# An antibody Fv against an Arthrobacter DUF2384 protein

The surface covered by this antibody ran from a short loop, along a helix and into a second loop, with acidic side chains from neighboring helices alongside. It belonged to a DUF2384 domain-containing protein from an unclassified Arthrobacter, and the sequence used may be just one domain of that protein.

Target: MSDGPEVIAQRLLTLLGDDVVAALLDVSTGEPGRWAIGQEVPNEEYLVKLADLDTLAGHLRTAFTPAQARLWLEGHDAHLNDRPIDVYRREGSAAVIEAIRAHEQGAFA

Starting Fv: VH: QVQLKESGPGLVAPSQSLSITCTVSGFSLTRYAVHWVRQPPGKGLEWLGVIGIRGKEQYNSALMSRLSINRDNSKSQVFLKLNSLQTDDTAIYYCARPSPSHGSSFSYWGQGTLVTVSA VL: DIQMTQSPASLSASVGETVTITCRASENVYDELAWYQHKQGKSPQLLVYNANKLAEGVPSRFSGSGSGTQFSLKINSLQPEDFGSYYCQHLYYPVDTFGGGTKLEIK

A model of the two together, with the target as the first chain:
Amino acid sequence: MSDGPEVIAQRLLTLLGDDVVAALLDVSTGEPGRWAIGQEVPNEEYLVKLADLDTLAGHLRTAFTPAQARLWLEGHDAHLNDRPIDVYRREGSAAVIEAIRAHEQGAFA
Amino acid sequence: QVQLKESGPGLVAPSQSLSITCTVSGFSLTRYAVHWVRQPPGKGLEWLGVIGIRGKEQYNSALMSRLSINRDNSKSQVFLKLNSLQTDDTAIYYCARPSPSHGSSFSYWGQGTLVTVSA
Amino acid sequence: DIQMTQSPASLSASVGETVTITCRASENVYDELAWYQHKQGKSPQLLVYNANKLAEGVPSRFSGSGSGTQFSLKINSLQPEDFGSYYCQHLYYPVDTFGGGTKLEIK
């Protein structure tokens, strides 16, 4: 069964915290939390963005601890030549996932 | 057009229960939460609780043992129940709807209904 | 629940003056703060959302500022219609809390 927006939001907040999730989605800081507890629902655009961010979170979880993931997202990444959080806001998960894969593969070749 | 209207009993005796109905129009209870707020005479606004789009409730922790919020989506109604009334439960009671475009602030309010708790 | 401390509790000012009302949250609420005007006999009216954004139809003499735990509402060039009560509210889930309110009286 596919997870609903409440469950996805809960999972994201557990990994990344309110401020990082809100920044990635470009929404007010309380919005993902209100989704997570069922006070509000994301509109159709944000349902898509939420699912996309959940895909990224899966990759982050395999590559980083929660603390490392938050720091990596907000720091400068050499593969991206940018902050992953800013790349995510512009382009979505694909480029950021590729940077995670590059980190995992290239650093130890 | 979004409207909310409270309907309550006016006068209620202590130790009884209060029931107030918020009738909404212009939106669906499956798309927006409804909040309850009260103002005792001479005092400030007090948030009471919310019922979310999937029917989940959150309450002011000071009142949660006496308070319940329910709804009937097909009738576009939200119900507030407050048990074990005391005279300091006298207040104007409002329902309000958040607006996502305004950071979930309460852009829409009912006109309020006065409930007096008196022996 | 996060507590909101609003000051002053009451304020007197003349038409044309500028006034500032403050709110302090007991915990970080980020920018999840709203300001309301509440006149006797009326429903509350949203003035400011997300700490510093004006709701539609609110005169530009109103402005909000702050983030985290410290917030202010400023009213420039007070008008006679500005008297009434003002409330801050944090909206940082799961529960909300209003400040104690400020009664603004025009001299």

Antibody residues carry H: or L: for the heavy or light chain and are numbered sequentially along each, while target residues have no prefix. All structures were computed, and every change in binding reflects a model's assessment of the interface, with nothing measured. Each design was made from, and compared with, the best one so far, called the working design.

## CDR-L3 and the heavy-chain loops

L:Y93K was predicted to weaken binding sharply. The tyrosine, in CDR-L3, had hydrogen-bonded to D18 and packed against D18, G33 and I37. With lysine, the model could not place the antibody with confidence. A positive charge might seem a good partner for D18, but it probably could not replace a flat ring lying against the helix.

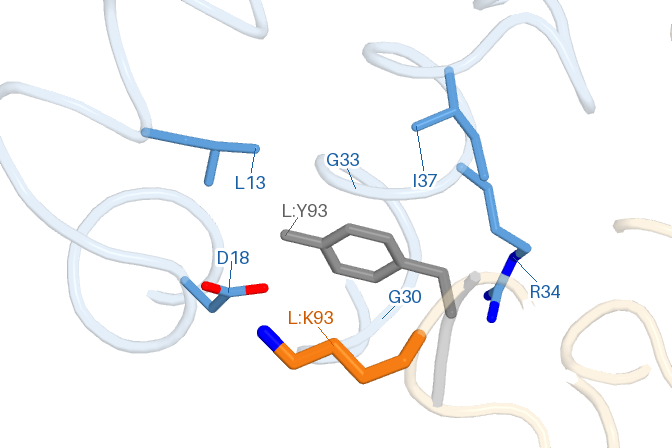
L:Y93K near D18, G33 and I37, with the old side chain in gray, the new one in orange and target residues in blue. Dashes in these pictures mark polar contacts in a single prediction; the text follows the consensus of the predictions, so the two can differ.

L:P94N, next door, was computed to be highly unfavorable. The proline had made a backbone hydrogen bond to Q39, and the mutant had no reliable bound structure. Proline restricts the backbone, so its removal may have loosened CDR-L3.

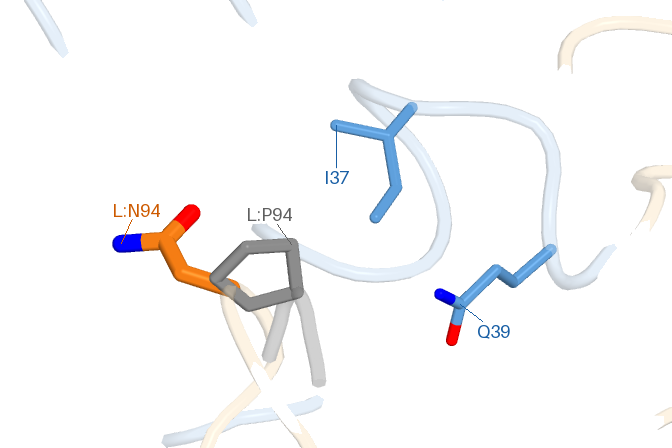
L:P94N beside target residues I37 and Q39.

With H:I53M, predicted binding was essentially unchanged. Methionine kept this CDR-H2 position's packing on E40 and V41, although the backbone-to-backbone hydrogen bond with G38 disappeared. Either hydrophobic side chain seemed able to cover the patch, and isoleucine stayed.

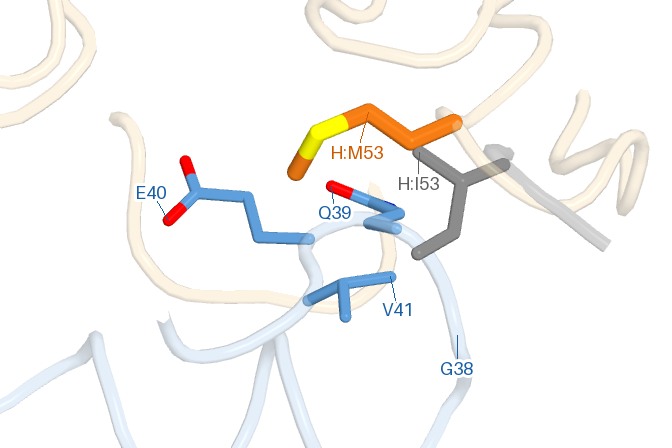
H:I53M with the target loop from G38 to V41.

L:Y92N greatly reduced predicted binding. This CDR-L3 tyrosine had hydrogen-bonded to D18 while resting on T29 and G30, and without it the docking became uncertain. Asparagine can form hydrogen bonds too, but was probably too short to span those sites.

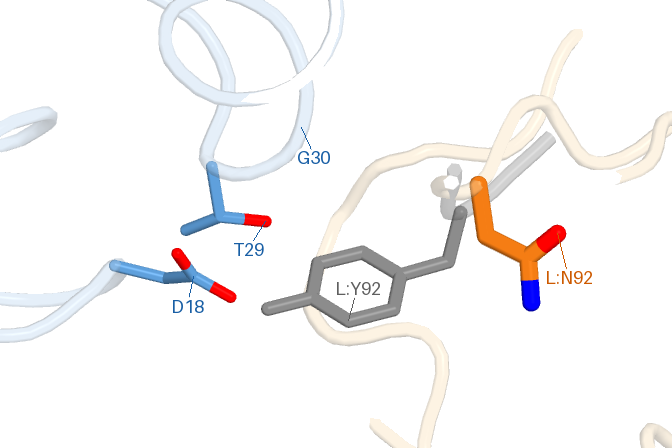
L:Y92N with D18, T29 and G30 of the target.

H:G103W was predicted to weaken binding severely. The CDR-H3 glycine had only grazed R34, and the tryptophan version yielded no trustworthy complex. The large ring may have lacked room, or the loop may have needed a backbone shape that favors glycine.

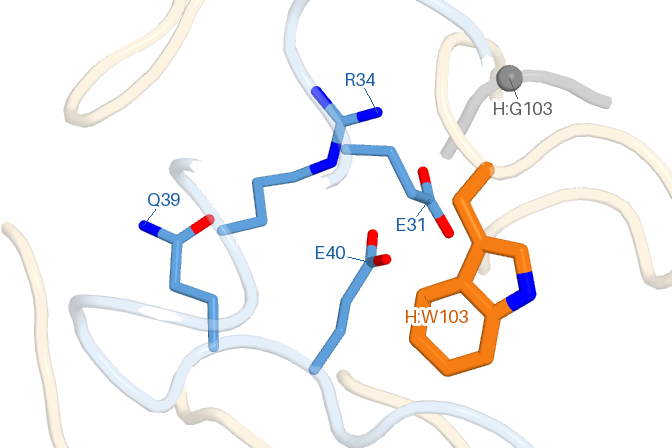
H:G103W near E31, R34, Q39 and E40.

H:G52L was computed to be unfavorable, though less dramatically. This CDR-H2 glycine had lightly brushed G38 and Q39, and leucine left the binding mode unresolved. One possibility was that a side chain here obstructed the close approach to the target loop.

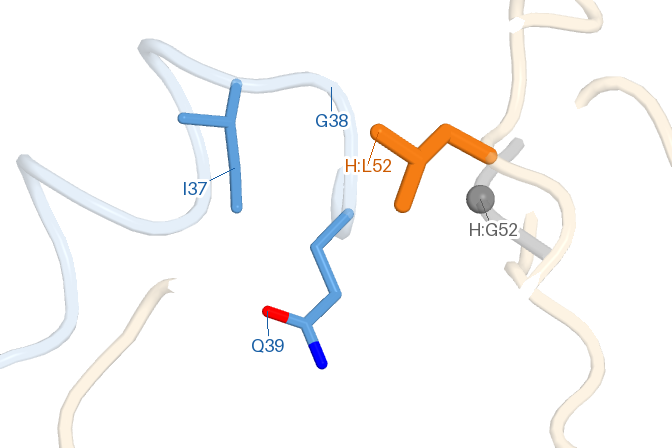
H:G52L next to I37, G38 and Q39.

Predicted binding fell steeply with L:Y93Q. The tyrosine's bond to D18 and its packing on G33 and I37 gave way to an arrangement the model was unsure of. Glutamine offered a polar tip but, like lysine, no aromatic face.

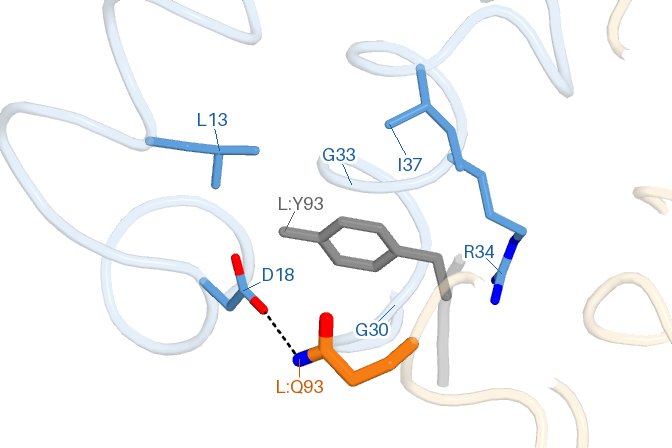
L:Y93Q with D18, G33, I37 and nearby target residues.

## Around Q39 and the R34 helix

L:D96Y was predicted to strengthen binding. The CDR-L3 aspartate had made no lasting contact with the target, whereas tyrosine both hydrogen-bonded to Q39 and packed against it. Its greater reach, with a ring and a hydroxyl, plausibly suited the glutamine's flat, polar amide. This became the working design.

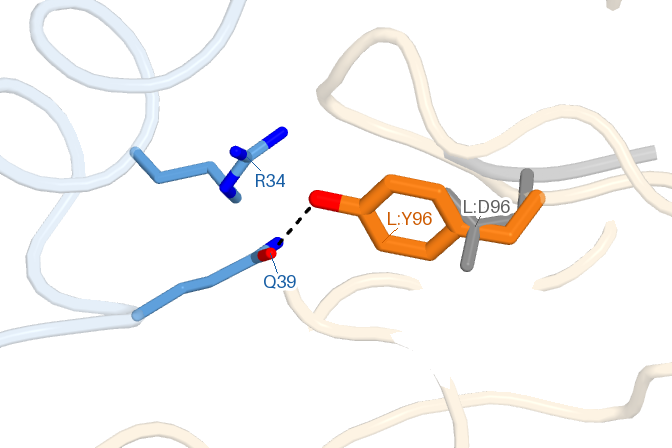
L:D96Y with target residues R34 and Q39.

On that background, L:Y93N was computed to be strongly unfavorable. The tyrosine had still been bonded to D18 and had covered G30 as well as G33 and I37. Asparagine gave no dependable placement, again suggesting that polarity alone was not enough.

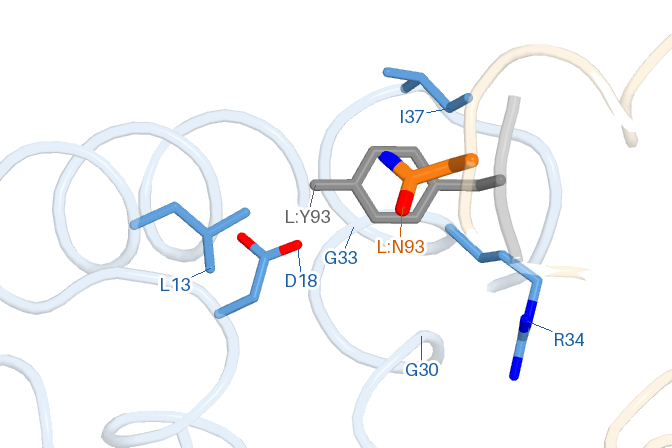
L:Y93N near D18, G30, G33 and I37.

L:P94L reduced predicted binding by a wide margin. The proline's backbone bond to Q39 had been present beforehand, but no convincing complex emerged with leucine. Since polar and hydrophobic replacements fared alike, proline's hold on the loop's shape was the likelier explanation.

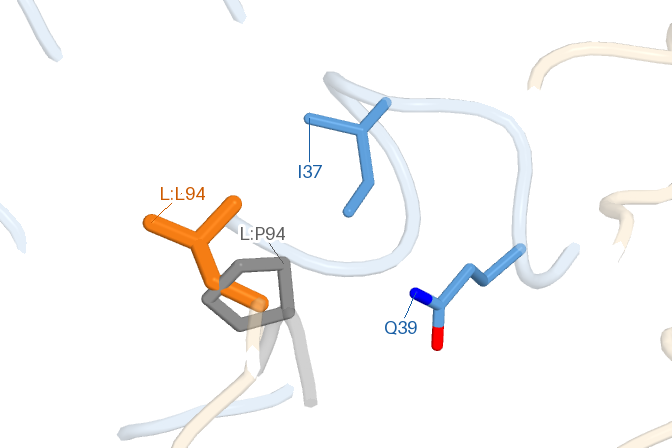
L:P94L alongside I37 and Q39.

With H:S104G, predicted binding improved. The CDR-H3 serine had hydrogen-bonded to R34 and E40 and packed on R34, while glycine only skimmed R34. Elsewhere, H:A33 gained packing on Q39, and H:P100 took over from H:I53 against E40. The lost bonds did not explain a gain, but removing the side chain may have let the heavy chain settle more comfortably. The mutation joined L:D96Y in the working design.

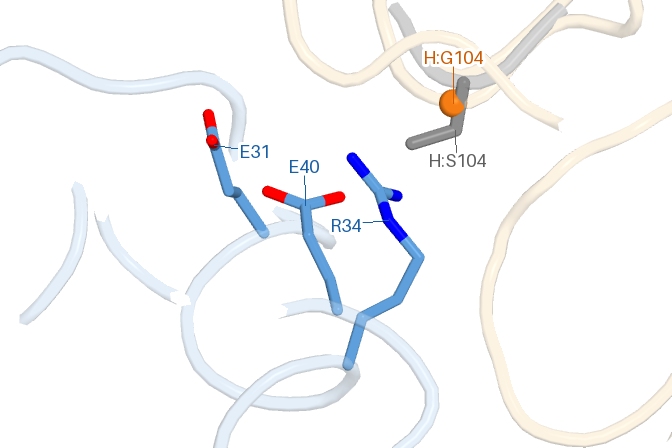
H:S104G with E31, R34 and E40 of the target.

H:G52L, tried on this new background, was predicted to weaken binding greatly. Where glycine had just brushed G38, leucine packed on G38 and Q39, and both H:A33 and H:H35 gained hydrogen bonds to Q39. However, H:I53 came off V41, L:Y92 off T29 and L:Y93 off G30. Leucine may have shifted the whole antibody, which would fit its earlier result and make the new contacts a poor trade.

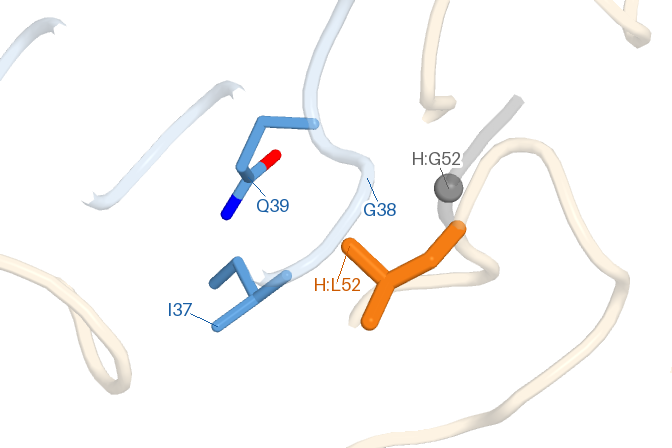
H:G52L against the target's I37, G38 and Q39.

## The two target loops and the flanking acids

H:P98N + L:D31E was computed to be favorable. In CDR-H3, proline had made no sustained contact, and asparagine hydrogen-bonded to the backbone of Q39. In CDR-L1, aspartate had hardly reached S28 and T29, while the longer glutamate packed on S28 and hydrogen-bonded to T29, including its backbone. L:E32 also gained packing on S28, though L:Y93 lost its contact with G30 and L:P94 its bond to Q39. Either mutation or both could have supplied the gain, and the pair entered the working design.

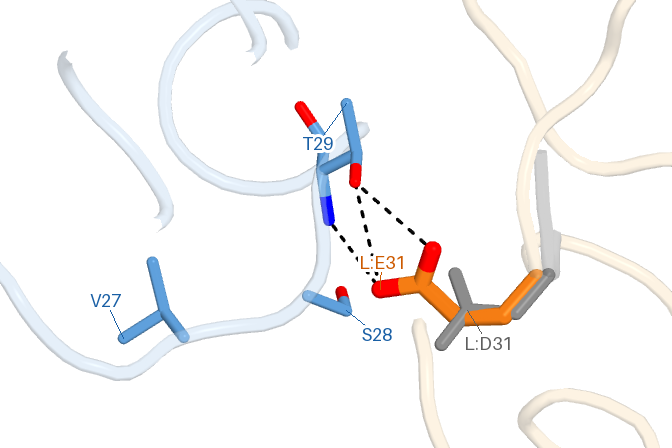
L:D31E beside V27, S28 and T29.

H:R54I + L:Y92V lowered predicted binding drastically. The CDR-H2 arginine had formed a salt bridge with E6, and isoleucine packed on G38 instead. Valine made no steady contact where tyrosine had bonded to D18 and covered G30. Each mutation removed a partner for an acidic residue, and their costs could not be separated, although L:Y92N had already suggested that the tyrosine mattered.

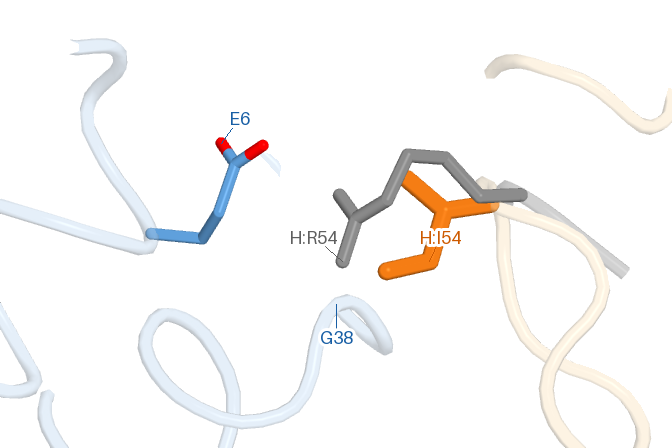
H:R54I with target residues E6 and G38.

H:N98A + L:Y93S was computed to be very unfavorable. Alanine gave up the bond to the Q39 backbone, and serine kept none of the tyrosine's contacts with D18, G33 and I37. L:Y92 also lost its packing on G30. New contacts from H:I53 to E40 and H:Q58 to Q39 evidently did not compensate. The result fitted the other L:Y93 replacements but left the contribution of H:N98 unsettled.

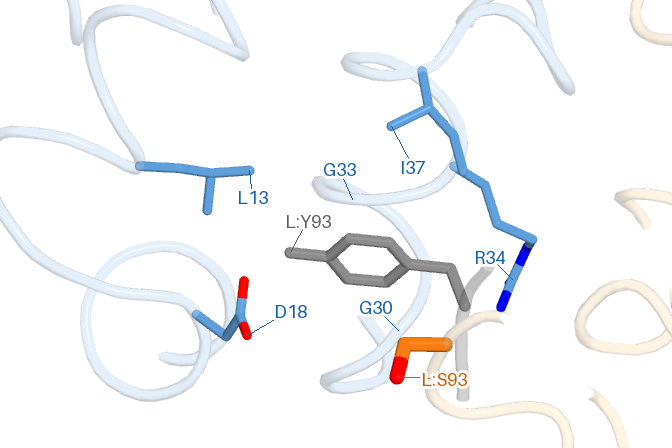
L:Y93S with D18, G33, I37 and surrounding target residues.

## The interface as a whole

The best design combined L:D96Y, H:S104G and H:P98N + L:D31E. Its predicted binding was much improved over the start, and its interface was modelled with confidence.

Final Fv: VH: QVQLKESGPGLVAPSQSLSITCTVSGFSLTRYAVHWVRQPPGKGLEWLGVIGIRGKEQYNSALMSRLSINRDNSKSQVFLKLNSLQTDDTAIYYCARNSPSHGGSFSYWGQGTLVTVSA VL: DIQMTQSPASLSASVGETVTITCRASENVYEELAWYQHKQGKSPQLLVYNANKLAEGVPSRFSGSGSGTQFSLKINSLQPEDFGSYYCQHLYYPVYTFGGGTKLEIK

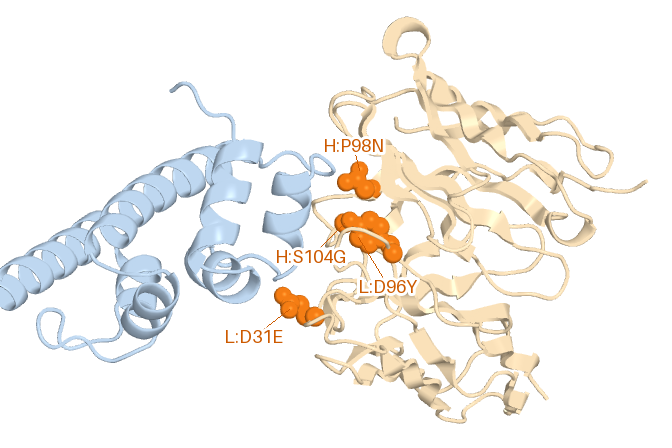
The final complex, with the target in pale blue, the antibody in pale orange and side chains that differ from the start as orange spheres.

The predictions favored tyrosines at L:92 and L:93, pairing hydroxyls for D18 with rings that covered G30, G33 and I37. They also favored proline at L:94, probably for loop shape, and a tyrosine at L:96 to engage Q39.

Around that core, the preferred design had L:E32 gripping the S28 to G30 stretch and pairing with R34, a hydrophobic residue at H:53 against V41, and H:R54 opposite E6. It also used L:E31 and H:N98 to hydrogen-bond to the two target loops. Support for these was less direct, since L:E32 was never varied, H:53 saw only one conservative swap, and the others changed only in pairs.

Finally, the predictions favored glycine at H:52, H:103 and H:104. They argued against bulk at H:52 or H:103, against trading the CDR-L3 tyrosines for nonaromatic residues, and against judging a mutation by its own new contacts alone.